Tracing a nanobody's interface with a DUF86 protein

The target was a DUF86 domain-containing protein from Euryarchaeota.

Target sequence: MVLADKEVMSTLISELNNAMDALNDIISEGETEFMANRHLRGSAKYHFLVAIESVLDLSNHLITQNKWRLPENYADIFLVISENGIIKKEEAEHLGEMARFRNRLVHQYWKVDDAIIWEILVNDRLDITNYADKILDFLKTPFY

Starting nanobody, numbered sequentially like the target: EVQLVESGGGLVQAGGSLRLSCVASGISVEGRIQAWYRQPPGNERDWVATILRTRIIYADSVKGRFTVSRDNAKNTLYLQMNSLEPEDTATYYCWDNWYDIWGQGTLVTVSS

Predicted starting complex, target first:
Amino acid sequence: MVLADKEVMSTLISELNNAMDALNDIISEGETEFMANRHLRGSAKYHFLVAIESVLDLSNHLITQNKWRLPENYADIFLVISENGIIKKEEAEHLGEMARFRNRLVHQYWKVDDAIIWEILVNDRLDITNYADKILDFLKTPFY
Amino acid sequence: EVQLVESGGGLVQAGGSLRLSCVASGISVEGRIQAWYRQPPGNERDWVATILRTRIIYADSVKGRFTVSRDNAKNTLYLQMNSLEPEDTATYYCWDNWYDIWGQGTLVTVSS
């Protein structure tokens, strides 16, 4: 049985969903508006950061509650999840790449190419949602 | 370990062509966001082109002359450089977005 605190999970999923809604709205404006409007670009970077942090926190909560192997860094968090059968190793490696990219957003914000951010928003943001769905599907065992 | 290794640089006459290769190890190049940069002698590193999933974007100075392509079977990113000019003289680097890593570079010298 996999342990998870219902209130912690609910809060983190709500934060993820709110961030994803904001990203979807920004993407609906289109690339031309995104490139022309620094406030859209700033909001996208912020909400993408929140989305990645939410799934890192979800994952770390599961690891701690179930006393799984302690990860060595943020990217290793997803490998620990994979070791416990929730996702395939290839998916964990990709999520780890996103966690590394998140570090670049935090520490080197002004150096991140806007075209790359747009590409990641359009093509990679759904990998975050898909991961969260796999977590929730795995946790269909009863909560307390 | 993830590594990128550039090759194919050399001396070429103005108007000529060269094809640069960037062989990756430790990752598959398929579907990755990657780029070419160049550093002219005594100058800062300049952006050349970026391969995204759905398109490739080029610096204005190389549009129409340079083409990026990728061979997934050889795990290699290419830069085809045509109509070379002396201003294209530089050390050329490939770069991977996710890992934020560079190759060692390959020198291209365009003589007039």

Every structure described here, and every gain or loss in binding, was computed rather than measured.

The first mutant, Arg55His, basically pushed predicted binding downward. In the parent, Arg55 of CDR2 formed a salt bridge with the target's Glu31, whereas the mutant could not be placed on the target with confidence. Histidine is shorter and mostly neutral, so it was probably a poor partner for that carboxylate. The starting design remained the parent.

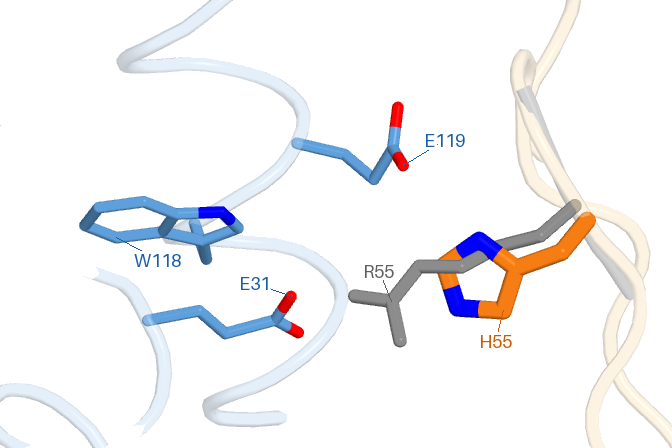
Arg55His beside the target's Glu31, Trp118 and Glu119, with the old side chain gray, the new one orange and target residues blue. The close-ups each come from a single predicted structure, whose polar contacts are dashed; only those that persist from model to model count as bonds in the text.

Introducing Asn97Tyr in CDR3 gave a decline in predicted binding. Asn97 had hydrogen-bonded to the target's Arg104, including through the backbone. Tyrosine gave up those bonds and lay against the target's Phe101, Arg104 and Ile116. Meanwhile, the binder's Trp95, Trp98 and Tyr99 lost touch with the target's Ile116, His94 and Glu97, respectively. The ring seemed to find room at its neighbours' expense, and the edit was dropped.

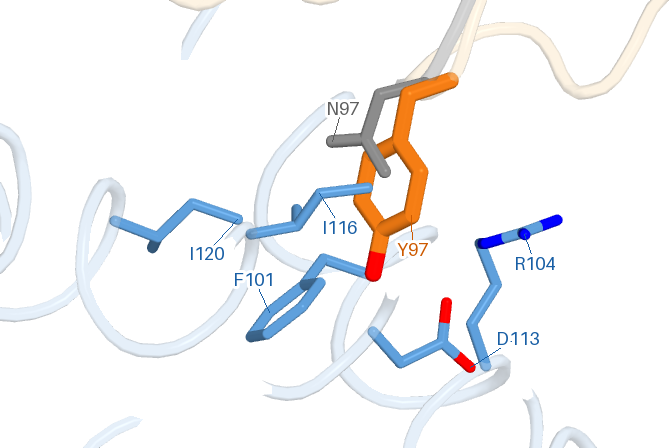
Asn97Tyr among the target's Phe101, Arg104, Asp113, Ile116 and Ile120.

The Ile33Asn + Arg55Lys + Ile57Ser mutant was expected to bind far less tightly than the parent. Ile33 in CDR1 had rested against the target's Ile116 and Glu119, Arg55 had paired with its Glu31, and Ile57 in CDR2 had only grazed its Ala115. No reliable model of the new complex emerged. Two greasy side chains had turned polar, and lysine kept the charge without arginine's reach or forked tip. Any of these could have mattered, and none was kept.

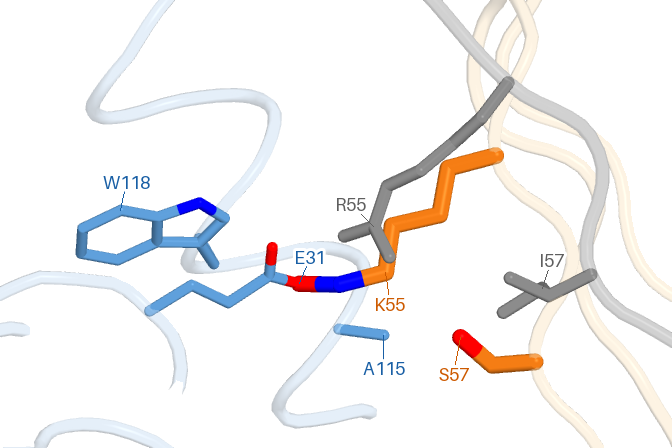
Arg55Lys + Ile57Ser with the target's Glu31, Ala115 and Trp118.

With Gly31Asn + Gln34Met + Asn97Phe adopted, the target was predicted to be held more tightly. Binder positions 31 and 34, in CDR1, made no consistent contact before or after. Phe97 settled among the target's Phe101, Arg104, Ile116 and Ile120, and unlike tyrosine it preserved the backbone hydrogen bond to Arg104. Elsewhere, the binder's Arg53 gained a salt bridge to the target's Glu119, while Tyr99 lost a backbone hydrogen bond to the target's Arg100.

A ring without a hydroxyl plausibly suited this largely hydrophobic patch, but phenylalanine was never tried alone, so the credit belonged to the three edits together. This mutant became the parent.

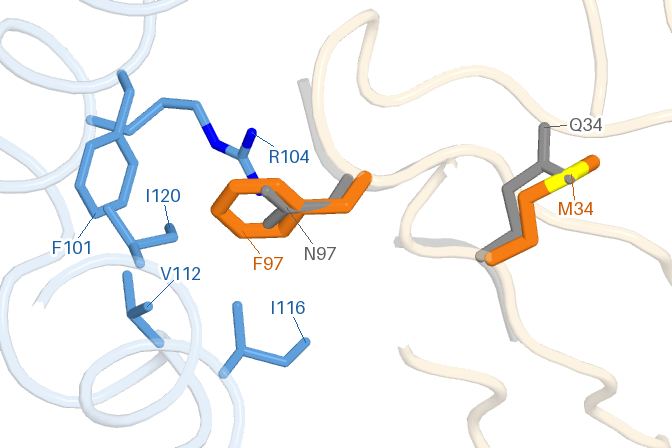
Asn97Phe + Gln34Met with the target's Phe101, Arg104, Val112, Ile116 and Ile120.

Arg53Asn, in CDR2, moved predicted binding down. Arg53 had stretched along the target's Glu119 and Asn123 and formed salt bridges with Glu119 and Asp124. Asparagine retained only the backbone hydrogen bond to Glu119, apparently being too short to cover that stretch of helix. A new contact between the binder's Tyr99 and the target's Arg100 did not make up the difference, and the parent stood.

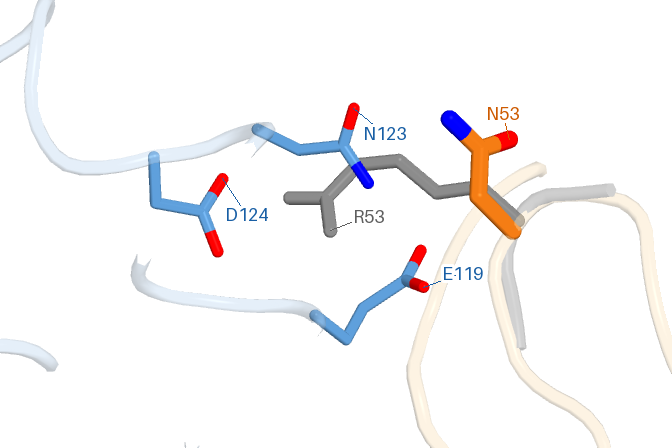
Arg53Asn facing the target's Glu119, Asn123 and Asp124.

Introducing Arg53Tyr brought an improvement in predicted binding. The salt bridges disappeared, but tyrosine kept the backbone hydrogen bond to the target's Glu119, lay across Glu119, Asn123 and Asp124, and hydrogen-bonded to Asp124. The binder's Leu52 also picked up the target's Ile116, while Ile33 let go of Glu119. Positive charge was evidently dispensable here, and what seemed to count was a large side chain with a hydrogen-bond donor at its far end. Tyr53 was carried into the new parent.

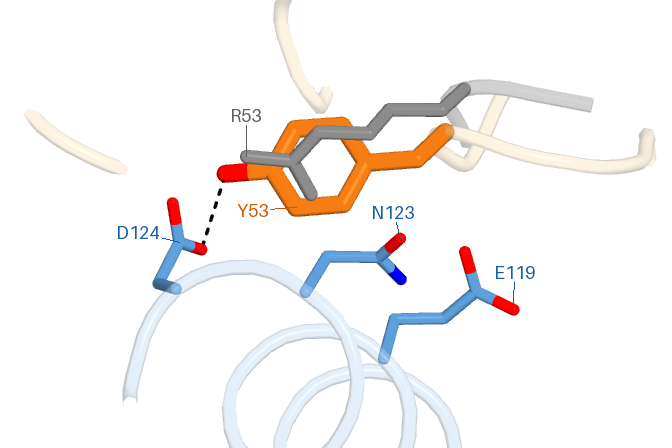
Arg53Tyr alongside the target's Glu119, Asn123 and Asp124.

The Ile33Trp + Leu52Ile + Tyr99Ser mutant was modelled as binding much more weakly than the parent. Ile33 and Leu52 had both leaned on the target's Ile116, with Leu52 also reaching Glu119, and Tyr99 had covered the target's Glu97. The mutant's position on the target was too uncertain to read contacts from. Tryptophan may have crowded the surface around Ile116, or serine may have left Glu97 uncovered, but the effects could not be separated. All three edits were discarded.

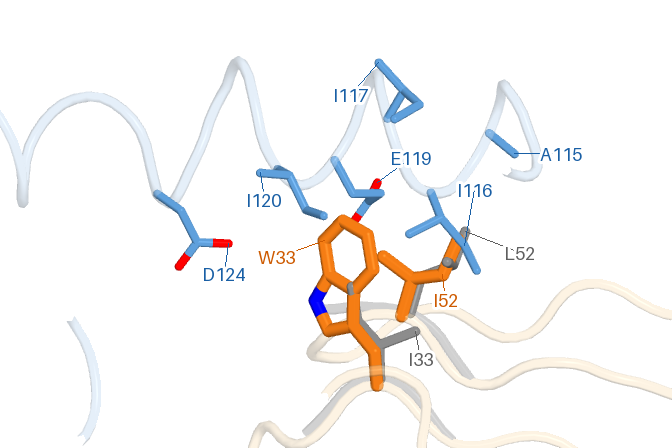
Ile33Trp + Leu52Ile laid onto the parent's pose, near the target's Ala115, Ile116, Ile117, Glu119, Ile120 and Asp124.

With Arg32Met in CDR1, the predicted hold on the target was far weaker. Arg32 had formed a salt bridge with the target's Glu97, and without it no dependable binding arrangement was found. Methionine is long and flexible too, which suggested that the charged head was what mattered. The arginine stayed.

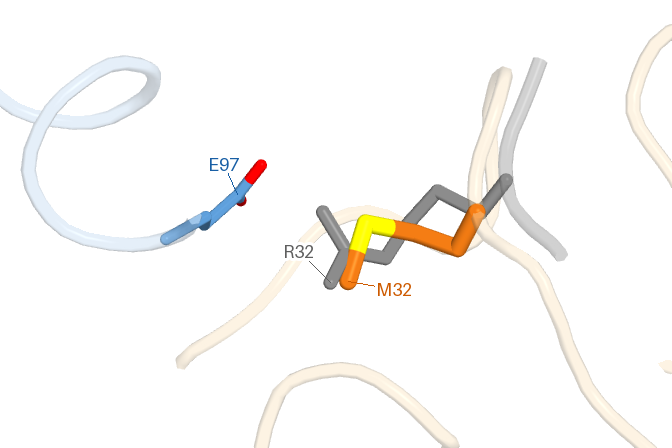
Arg32Met opposite the target's Glu97.

Arg55Tyr lowered predicted binding. Tyrosine still reached the target's Glu31, but with a hydrogen bond in place of the salt bridge. The same swap that had helped at binder position 53 was costly here, probably because the ring brought no new packing to offset the lost charge. The parent was unchanged.

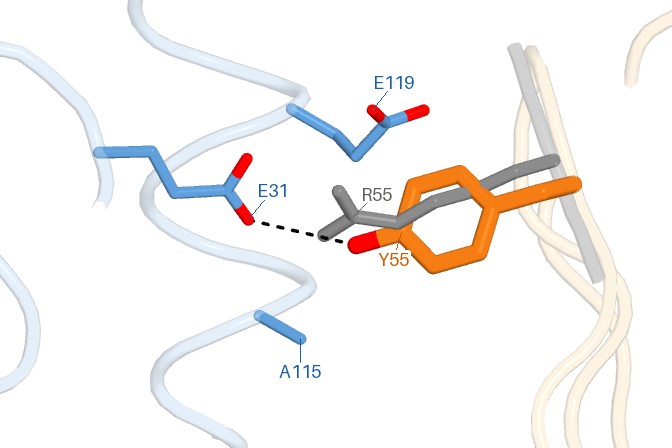
Arg55Tyr with the target's Glu31, Ala115 and Glu119.

Putting Tyr99Leu into CDR3 gave a rise in predicted binding. Leucine sat against the target's Glu97, just as tyrosine had, so the contacts did not explain the gain. They showed only that an aromatic ring was unnecessary for touching that residue. This mutant took over as the parent.

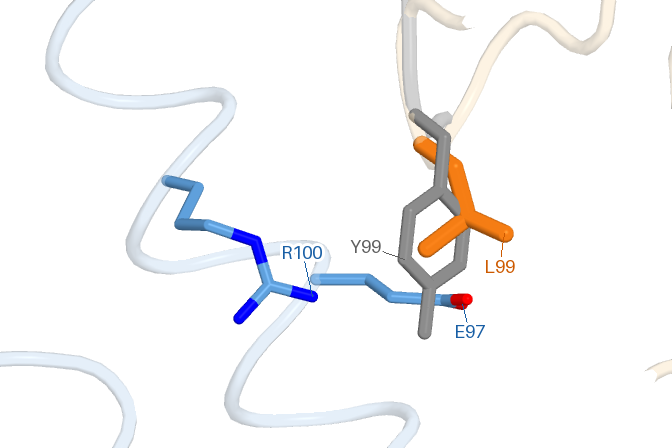
Tyr99Leu beside the target's Glu97 and Arg100.

The Arg32His mutant was expected to bind far more loosely than the parent. The salt bridge to the target's Glu97 vanished, and histidine found no lasting partner. The binder's Leu99 also came away from Glu97, although Leu52 gained a contact with the target's Ala115. This suggested that the arginine helped seat that side of the interface, and it was retained.

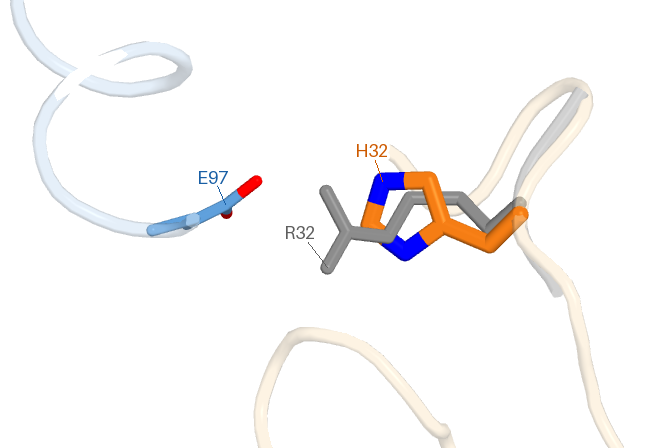
Arg32His near the target's Glu97.

With Tyr53Asn, the target was predicted to be held much more weakly. Where tyrosine had spanned the target's Glu119, Asn123 and Asp124, asparagine merely brushed Glu119. The damage spread to the binder's Thr54, which in the parent nestled against Glu119 and hydrogen-bonded to it through backbone and side chain, and now lost all of this. Tyr53 appeared to support its neighbour, and the edit was set aside.

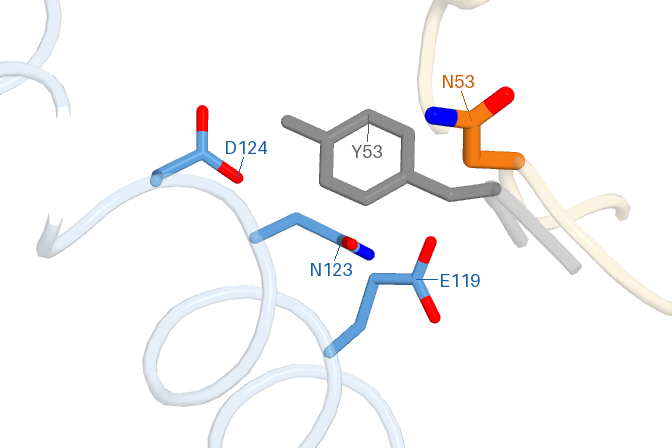
Tyr53Asn next to the target's Glu119, Asn123 and Asp124.

Leu52Ile + Tyr53Arg + Phe97His drove predicted binding sharply downward. Ile52 kept leucine's contacts and added the target's Ala115. Arg53 restored the salt bridges to the target's Glu119 and Asp124, but lost Asn123 and the backbone bond to Glu119, and Thr54 detached again. His97 stayed against the target's Phe101, Ile116 and Ile120, trading its packing with Arg104 for a further hydrogen bond.

Arginine had already fared worse than tyrosine at position 53, and a polar ring may have suited the hydrophobic patch less well, but the loss could not be assigned to one edit. The parent was kept.

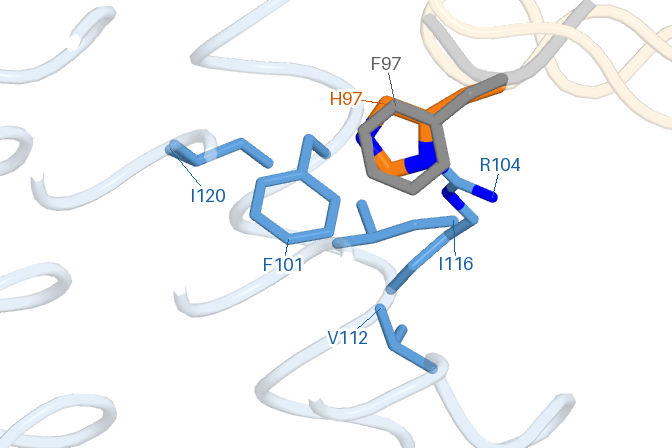
Phe97His among the target's Phe101, Arg104, Val112, Ile116 and Ile120.

Introducing Tyr53Asp produced a steep decline in predicted binding. The backbone hydrogen bond to the target's Glu119 survived, but tyrosine's packing and its bond to Asp124 were gone, as was the hold of Thr54 on Glu119. Aspartate also set a negative charge close to Glu119, probably adding repulsion to the problem of being short. It was not adopted.

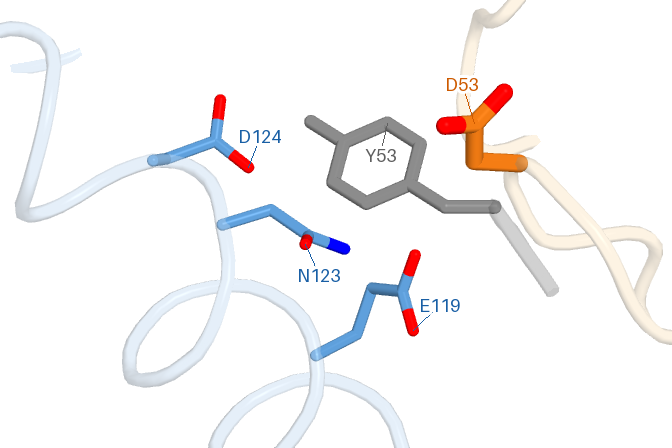
Tyr53Asp with the target's Glu119, Asn123 and Asp124.

The Tyr53Val mutant was computed to bind much less tightly than the parent. Valine touched the target's Glu119 and kept the backbone bond, but reached neither Asn123 nor Asp124, and Thr54 again lost its contacts. Since polar, acidic and hydrophobic short side chains had all done badly, insufficient reach was the likeliest common cause. Tyrosine remained.

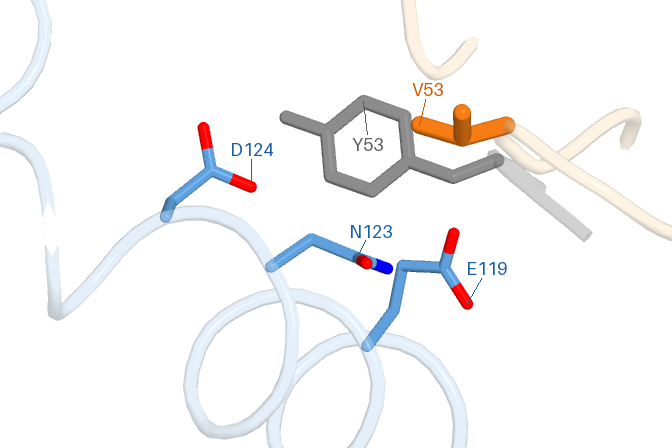
Tyr53Val facing the target's Glu119, Asn123 and Asp124.

With Arg32Asn in place, the modelled grip on the target weakened greatly. Asparagine made no persistent contact to replace the salt bridge with the target's Glu97. The binder's Leu99 slipped off Glu97, and Thr54 no longer rested against the target's Glu119. As with methionine and histidine, the missing long, positive side chain was the probable cause, and the parent stood.

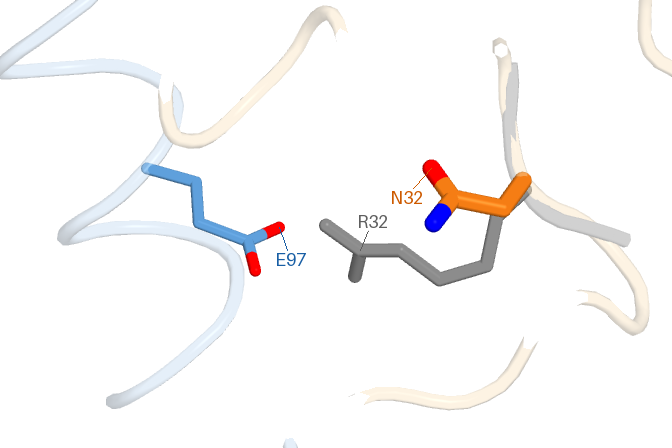
Arg32Asn across from the target's Glu97.

Leu52Ala + Trp98Phe + Leu99Ile sent predicted binding a long way down. Ala52 kept the target's Glu119 but lost Ile116, from which the binder's Trp95 also parted. Trp98 in CDR3 had covered the target's His94, Glu97, Met98, Phe101, Ile120 and Asp124, and the smaller phenylalanine gave up His94 and Met98. Ile99 still touched Glu97. New contacts from Ile33 to the target's Ile120 and from Arg55 to its Glu119 did not compensate. Thinner hydrophobic packing was a reasonable explanation, though no edit was isolated, and none was carried forward.

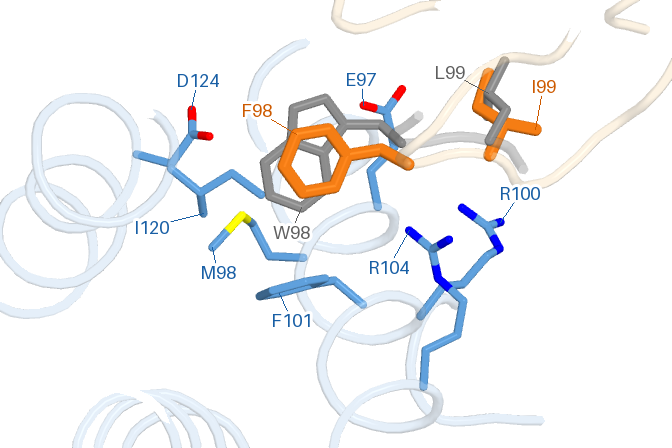
Trp98Phe + Leu99Ile with the target's Glu97, Met98, Arg100, Phe101, Arg104, Ile120 and Asp124.

The best design overall carried Gly31Asn + Gln34Met + Arg53Tyr + Asn97Phe + Tyr99Leu. It was predicted to bind far better than the starting nanobody, with moderate confidence in the modelled interface.

Final sequence: EVQLVESGGGLVQAGGSLRLSCVASGISVENRIMAWYRQPPGNERDWVATILYTRIIYADSVKGRFTVSRDNAKNTLYLQMNSLEPEDTATYYCWDFWLDIWGQGTLVTVSS

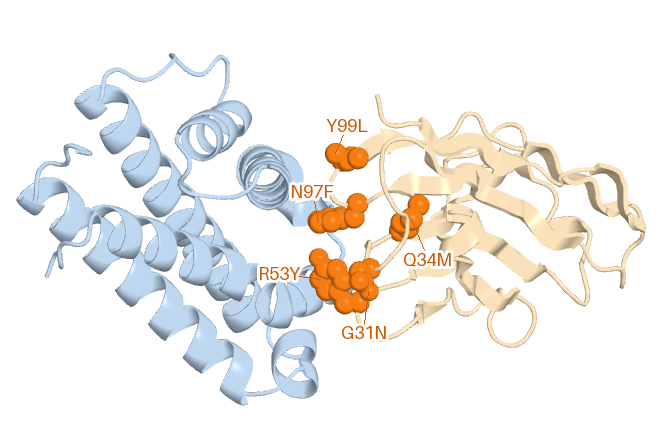
The whole final complex, with the target pale blue, the binder pale orange and the side chains that differ from the start as orange spheres.

Taken together, the predictions favored hydrophobic packing on the target's Met98, Phe101, Ile116 and Ile120, with polar partners for the charges around them. The binder's Phe97 and Trp98 supplied the aromatic centre, while Ile33, Thr50, Leu52 and Trp95 gathered around Ile116. Position 53 did best with tyrosine, which spanned the target's Glu119 to Asp124 and apparently kept Thr54 bonded to Glu119. Arginine was preferred at position 32, for the target's Glu97, and at position 55, for its Glu31 and Glu119. Leucine outdid tyrosine at position 99, and the binder's Asp100, never varied, paired with the target's Arg104.

The predictions argued most clearly against removing the charge at binder position 32 or 55, placing a short or acidic side chain at 53, or using tyrosine at 97. Shrinking Leu52 or Trp98 and making Ile33 polar or bulky also looked unfavorable, though that evidence came only from combined edits.